# Nanobody variants against a Flavobacterium DUF306 protein

The target was a DUF306 domain-containing protein from Flavobacterium.

Target sequence: MKKIIAIFSITAIALTGCRSAKATQPMDLLTANVWELSSINGKAVDAASNRNGLPTASFNTELKISGNGGCNTYSGSYNLNEDGGINISQIMSTKMFCEGSIENEYFKELGKVNMAKIYKNKLTLMEGVEERLVFVPKK

Starting nanobody, numbered sequentially along the chain: EVQLVESGGGLVQPGRSLTLSCAASGSISGGYLLGWYRQAPGKQRELVAAIVNGRTSYADSVKGRFTISRDNAKNSIYLQMNSLRPEDTALYYCARERLLLGDQSYWGQGTQVTVSS

Modelled complex:
């Protein structure tokens, strides 16, 4: 029966993944996904109003952020402390005009956040205790 | 595993004060967010006070009225709540969180605060 072989294959993959005692690092989870915006300042993002889809953020190990702001592509820099302190700066974008885009609000909030939280596969960027941007993994 | 147990809740009149306490079974020292959440009936849970990276932060609705503190020797976290209002009525939870590794975070069962005449 072919079904039993797949279970053993999963177990073998897990064993090869355990080759080091290195603990999961804060940056590992942040950089593991392309993050898609699901809310801004407690308001669900309206996909019908965003021609290029929802705003996205991708973080890399070279301390760069990139994505789509809802209209334009953008890039910038970030710093991350082990305790979840984050600073996002030097945002540059392409200069297309998109009527009704949330891009300006997205970039403003992105520049104001100072804390990052990852829990149950959600990324929350916060200003103090205030949740400003909430993302889910993009498929 | 770390257990967190809240106490100090109760029924109080508007304008009065309460101190909430949170006893942890393990260390609260290190790179954790130490926080107080609250959840009112029919509302989402909200973080109202936090200590992280040596700094305190408060929700606008409680700023100037609530003060979070800790005692590392007693593994305890406190919330001083002054000038209480009916809208502060909620179940209050303490938490010790690892922000970017959220499955290494712990919460208590909560203590009820009711502000009513």
């Amino acid at each position: 029966m072919k079904k039993i072989i797949a279970i053993f294959s999963i177990t073998a993959i897990a064993l090869t993944g355990c080759r080091s005692a290195k603990a999961t690092q804060p940056m590992d989870l942040l950089t593991a996904n392309v993050w898609e915006l699901s809310s801004i300042n407690g308001k669900a993002v309206d996909a019908a109003s965003n021609r290029n889809g929802l705003p996205t953020a991708s973080f890399n190990t070279e301390l760069k952020i990139s994505g789509n702001g809802g209209c334009n592509t953008y890039s910038g820099s970030y710093n991350l402390n082990e305790d979840g302190g984050i600073n996002i700066s030097q945002i540059m974008s392409t200069k297309m005009f998109c009527e009704g885009s949330i891009e300006n609000e997205y970039f403003k909030e992105l520049g104001k956040v100072n804390m990052a939280k990852i829990y149950k596969n959600k990324l929350t960027l916060m200003e103090g205790v205030e949740e400003r941007l909430v993302f889910v993994p993009k498929k | 595993e770390v257990q967190l147990v809240e106490s100090g809740g109760g029924l109080v009149q508007p304008g009065r004060s309460l101190t909430l306490s949170c006893a942890a079974s393990g260390s609260i020292s290190g790179g954790y967010l130490l926080g107080w959440y609250r959840q009112a009936p029919g509302k989402q849970r909200e973080l109202v006070a936090a200590i992280v990276n040596g700094r305190t932060s408060y929700a606008d609705s409680v700023k100037g009225r609530f003060t979070i503190s800790r005692d590392n020797a007693k593994n305890s976290i406190y919330l001083q709540m002054n000038s209480l209002r009916p809208e502060d009525t909620a179940l209050y939870y303490c938490a010790r969180e690892r922000l970017l590794l959220g499955d290494q975070s712990y919460w208590g069962q909560g203590t009820q605060v009711t502000v009513s005449s």

All structures and binding effects were computed, not measured.

## 1. E97Q

The binder's E97, in CDR3, formed a salt bridge with target K117. For E97Q, the predicted verdict was strongly unfavorable. No reliable binding mode emerged. Glutamine is similar in size to glutamate but neutral, so the charge probably mattered.

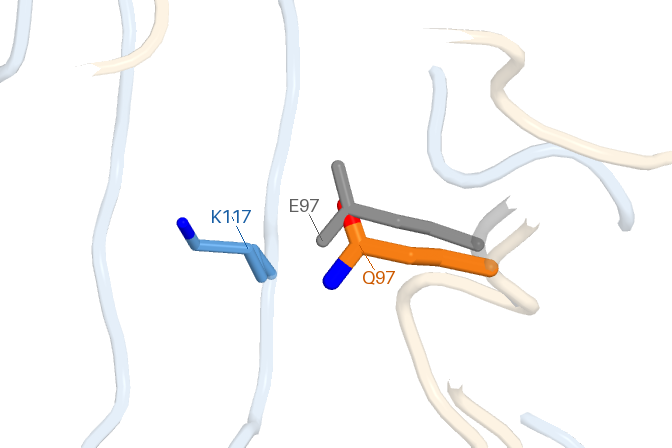
E97Q beside target K117, with the old side chain gray, the new one orange and the target residue blue. Each close-up shows one of several predicted models, with close polar atoms joined by dashes; the description keeps to bonds found in a majority of the models.

## 2. A50I/N53H

In CDR2, A50 grazed target V129, and N53 grazed target N81 and D83. With A50I/N53H applied, binding was expected to weaken. I50 packed on V129 and H53 hydrogen-bonded to D83. Binder L101 traded target L29 for Q25, and binder D60 lost its backbone hydrogen bond to target E130. The added bulk may have shifted the binder.

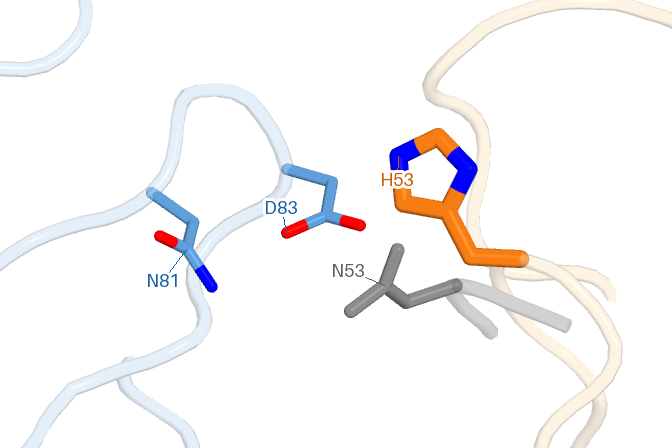
N53H with target N81 and D83.

## 3. A50V

This variant changed only A50, at the edge of target V129. Its predicted affinity declined sharply, and the binder could not be placed with confidence. Position 50 may have had little room for branching, though the contacts did not explain why valine fared worse than the preceding pair.

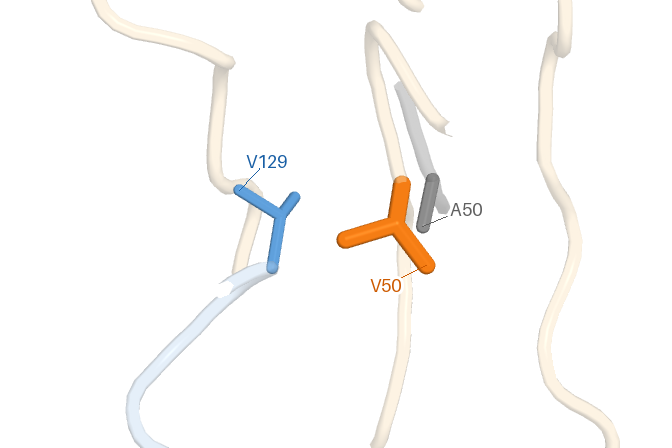
A50V with target V129.

## 4. S57F/L101T

S57 in CDR2 lay against target G128 and hydrogen-bonded to the V129 backbone, while L101 in CDR3 touched target T24 and L29. S57F/L101T left a much weaker predicted binder, with no dependable pose. Losing either the serine hydroxyl or the leucine's nonpolar surface could have been responsible.

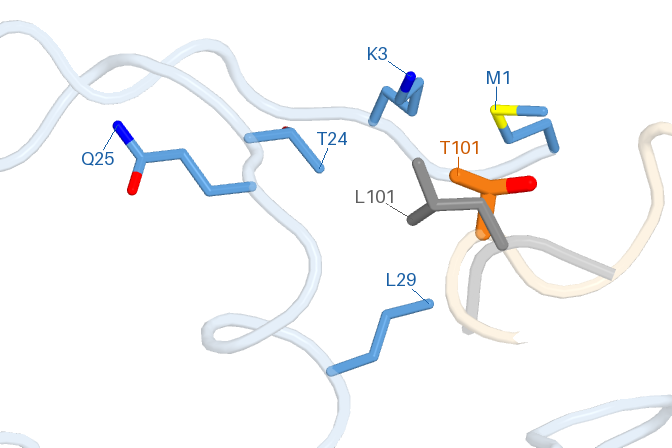
L101T with target M1, K3, T24, Q25 and L29.

## 5. G31Y/V52Y

G31 in CDR1 scarcely reached target D83, and V52 in CDR2 rested on target M115. G31Y/V52Y was predicted to bind more tightly than the starting design and became the parent for subsequent variants.

Y31 packed against target E82 and D83. Y52 kept the M115 contact, leaned on D83 and hydrogen-bonded to the target backbone at D83 and G85. Binder L99 also reached M115, while D60 lost its bond to target E130. Fuller coverage of the D83 loop probably helped, although neither replacement was tested alone.

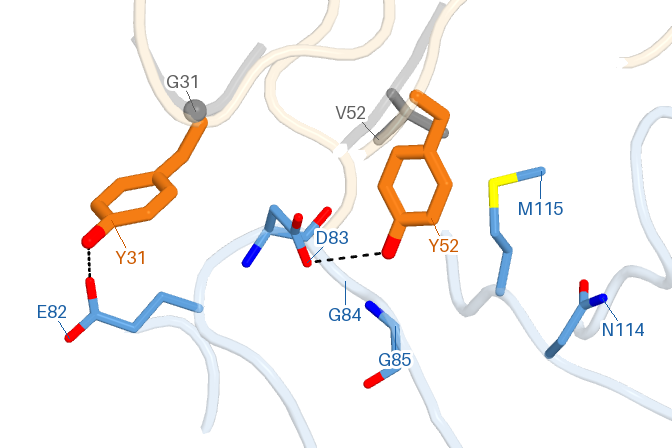
G31Y/V52Y with target E82, D83, G84, G85, N114 and M115.

## 6. R98Y/G102L

In CDR3, R98 hydrogen-bonded to the backbone of target E82, and G102 paired backbone to backbone with target I118. The computed verdict on R98Y/G102L was heavily unfavorable, and the complex became uncertain. Tyrosine may have missed the arginine's bond, or leucine may have strained a backbone shape suited to glycine.

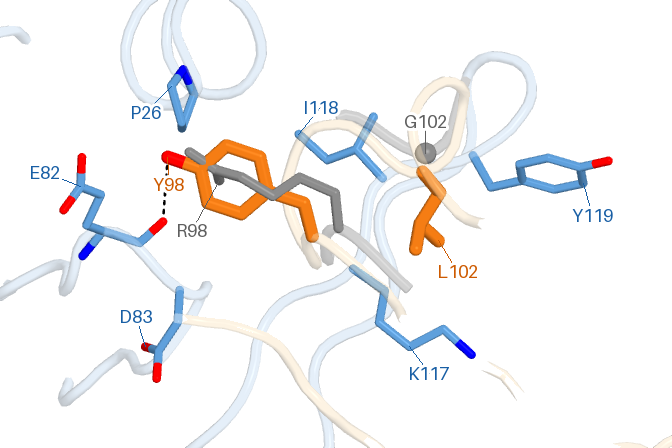
R98Y/G102L with target P26, E82, D83, K117, I118 and Y119.

## 7. R98S

Here R98, the binder's link to the target E82 backbone, was replaced alone. With serine there, binding was expected to weaken greatly. S98 made no consistent contact with the target, probably because it was too short to span the gap.

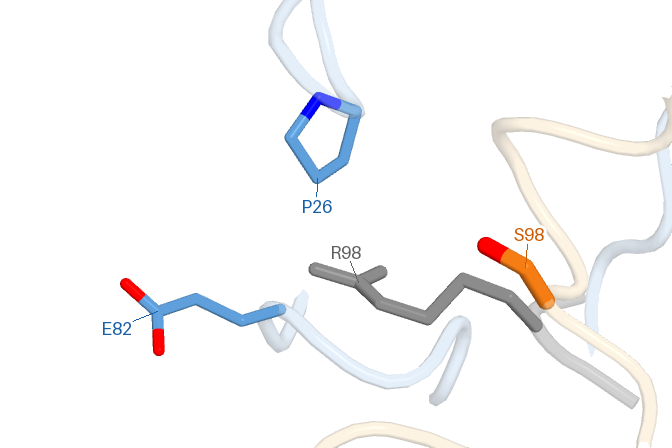
R98S with target P26 and E82.

## 8. A59M/E97Y

A59 in CDR2 brushed target V129 and E130, and binder E97 paired with target K117. For A59M/E97Y, modelled affinity fell steeply, and no convincing pose was found. As with E97Q, the lost charge was a plausible cause, though methionine may have contributed.

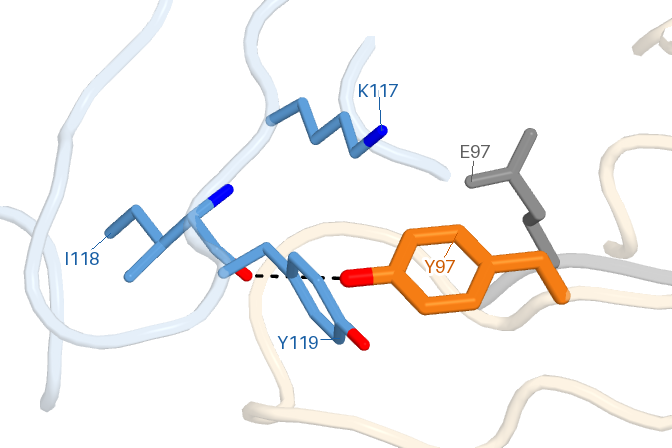
E97Y with target K117, I118 and Y119.

## 9. L99Y

L99 in CDR3 nestled against target G84, M115 and K117, its backbone hydrogen-bonded to that of I118. L99Y produced a far weaker binder in the prediction, with no settled placement. The aromatic ring was probably too large for the space that leucine filled.

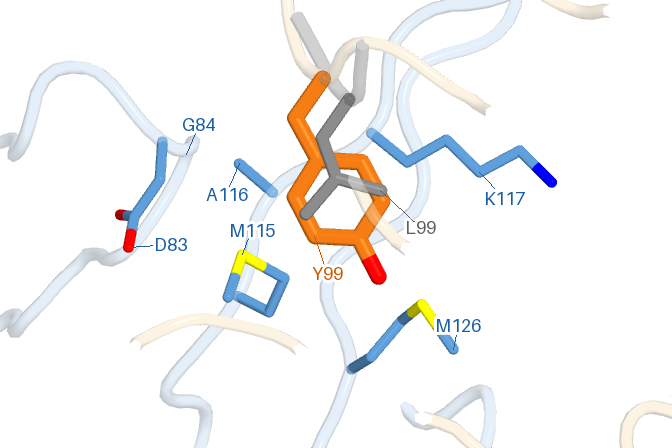
L99Y with target D83, G84, M115, A116, K117 and M126.

## 10. Y31I

The parent's Y31 lay across target E82 and D83. Y31I was modelled as tighter than the parent and was carried forward. I31 touched only D83, so added contact did not explain the gain. A smaller side chain may simply have fitted more easily beside the loop.

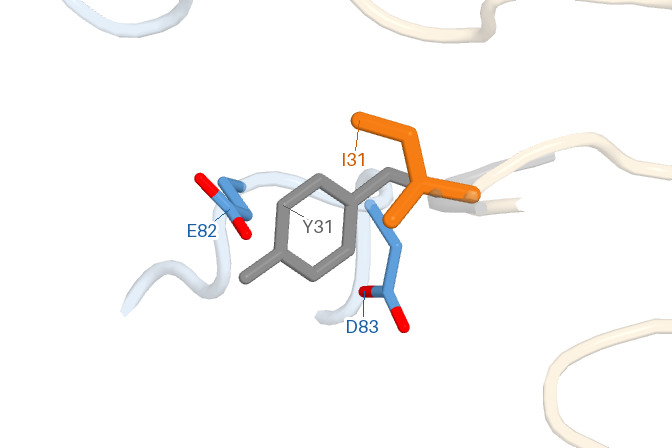
Y31I with target E82 and D83.

## 11. L100V

L100 in CDR3 sat among target P26, L80, G84, A116 and I118. For L100V, the predicted verdict was decidedly unfavorable, a large loss. V100 retained those partners except G84, suggesting that the shorter side chain underfilled this nonpolar pocket.

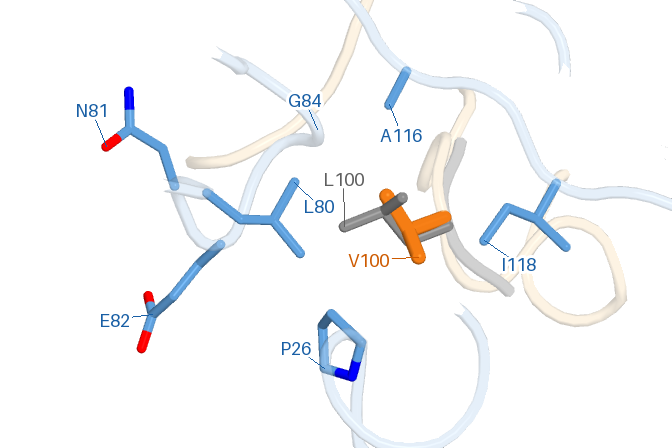
L100V with target P26, L80, N81, E82, G84, A116 and I118.

## 12. I31P/Y52K

Binder I31 touched target D83, while Y52 packed on target D83 and M115 and hydrogen-bonded to D83 and the G85 backbone. With I31P/Y52K applied, binding was expected to strengthen, and this variant became the parent.

P31 contacted target E82 and D83, and K52 formed a salt bridge with D83 while still lying against M115. Binder L101 gained target Q25, S57 lost its bond to target V129, and L100 lost target I118. Lysine plausibly suited an acid beside a nonpolar patch, and proline may have stiffened CDR1, but their effects were not separated.

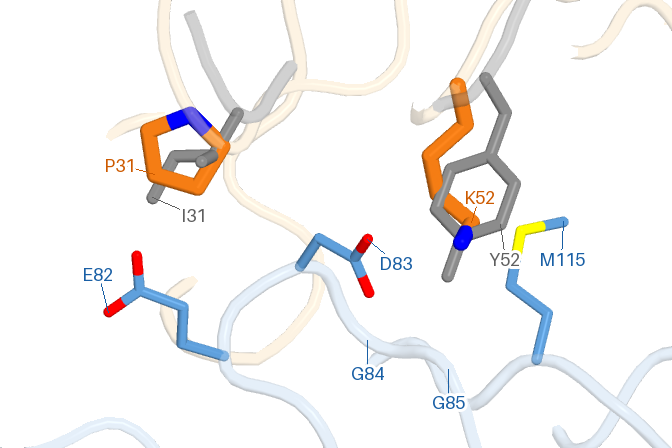
I31P/Y52K with target E82, D83, G84, G85 and M115.

## 13. S57V/G102M

Binder S57 now only skimmed target G128 and V129, while G102 kept its backbone bond to target I118. For S57V/G102M, computed affinity dropped sharply, and no trustworthy pose remained. Crowding at position 102 would fit both this variant and R98Y/G102L, although each carried a second replacement.

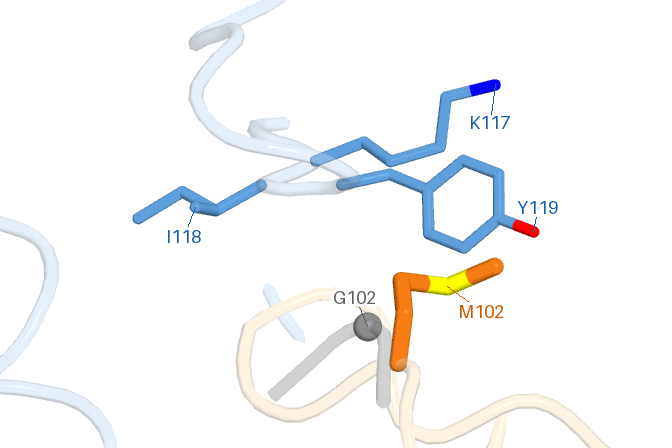
G102M with target K117, I118 and Y119.

## 14. L33V/L99E

L33 in CDR1 rested on target M115, and binder L99 contacted target G84, M115, K117 and the I118 backbone. L33V/L99E left the nanobody a much weaker predicted binder, without a clear binding mode. Burying a carboxylate may have been costly despite the nearby lysine, and valine may have fallen short of M115.

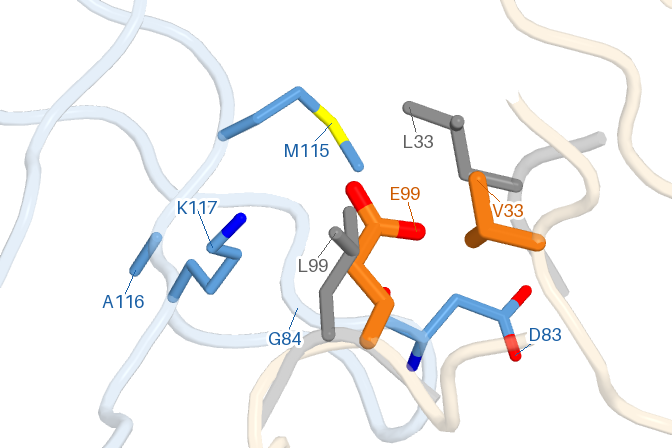
L33V/L99E with target D83, G84, M115, A116 and K117.

## 15. Y58K/E97D

Y58 in CDR2 lightly touched target V129, and in this parent E97 only grazed target K117. Y58K/E97D was predicted to be far looser than the parent.

K58 remained marginal, yet D97 formed a salt bridge with K117. Binder N53 and D60 gained hydrogen bonds to target D83 and E130, respectively, and L100 regained target I118. These contacts did not account for the decline.

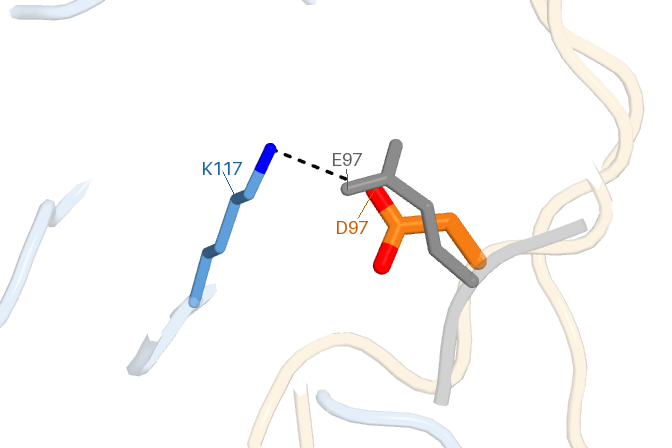
E97D with target K117.

## 16. L33W

Binder L33, which lay against target M115, was replaced alone. The modelled verdict on L33W was strongly unfavorable. W33 still touched M115, and binder D60 bonded to target E130, but P31 lost target E82 and D83, and K52 lost M115. The large indole probably pushed its neighbors away from the target.

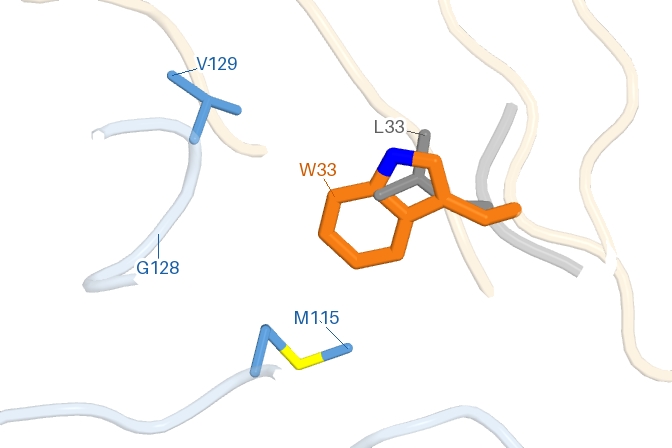
L33W with target M115, G128 and V129.

## The resulting design and what the target favored

The best design was variant 12, which differed from the start by G31P/V52K and was predicted to bind far better.

Final sequence: EVQLVESGGGLVQPGRSLTLSCAASGSISGPYLLGWYRQAPGKQRELVAAIKNGRTSYADSVKGRFTISRDNAKNSIYLQMNSLRPEDTALYYCARERLLLGDQSYWGQGTQVTVSS

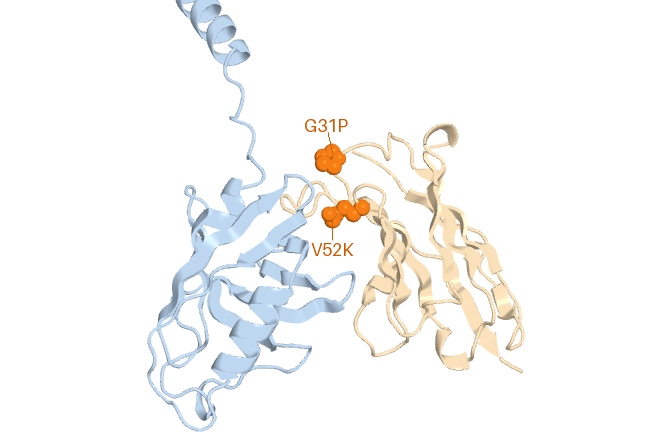
The final complex, with the target pale blue, the binder pale orange and side chains that differ from the start as orange spheres.

The predictions favored a CDR3 that paired with the target I118 backbone through binder L99 and G102 and offered well-fitted nonpolar side chains. Leucine suited position 99 beside target M115, position 100 in the pocket around target L80, and position 101 against target T24 to P26 and L29.

Around this core, they favored binder E97 near target K117, a long R98 reaching the target E82 backbone, and compact P31 together with positive K52 at target D83. Medium-sized binder L33 covered target M115. Framework Y37, L47 and W107 contacted target K117, V129 and Y119, respectively, but were never varied.

The predictions argued against neutralizing binder position 97, shortening 98 or 100, and adding bulk at 33, 50 or 99. Larger residues at 57 and 102 also looked unfavorable, though they were tried only in paired replacements. Extra contacts alone did not ensure better predicted binding.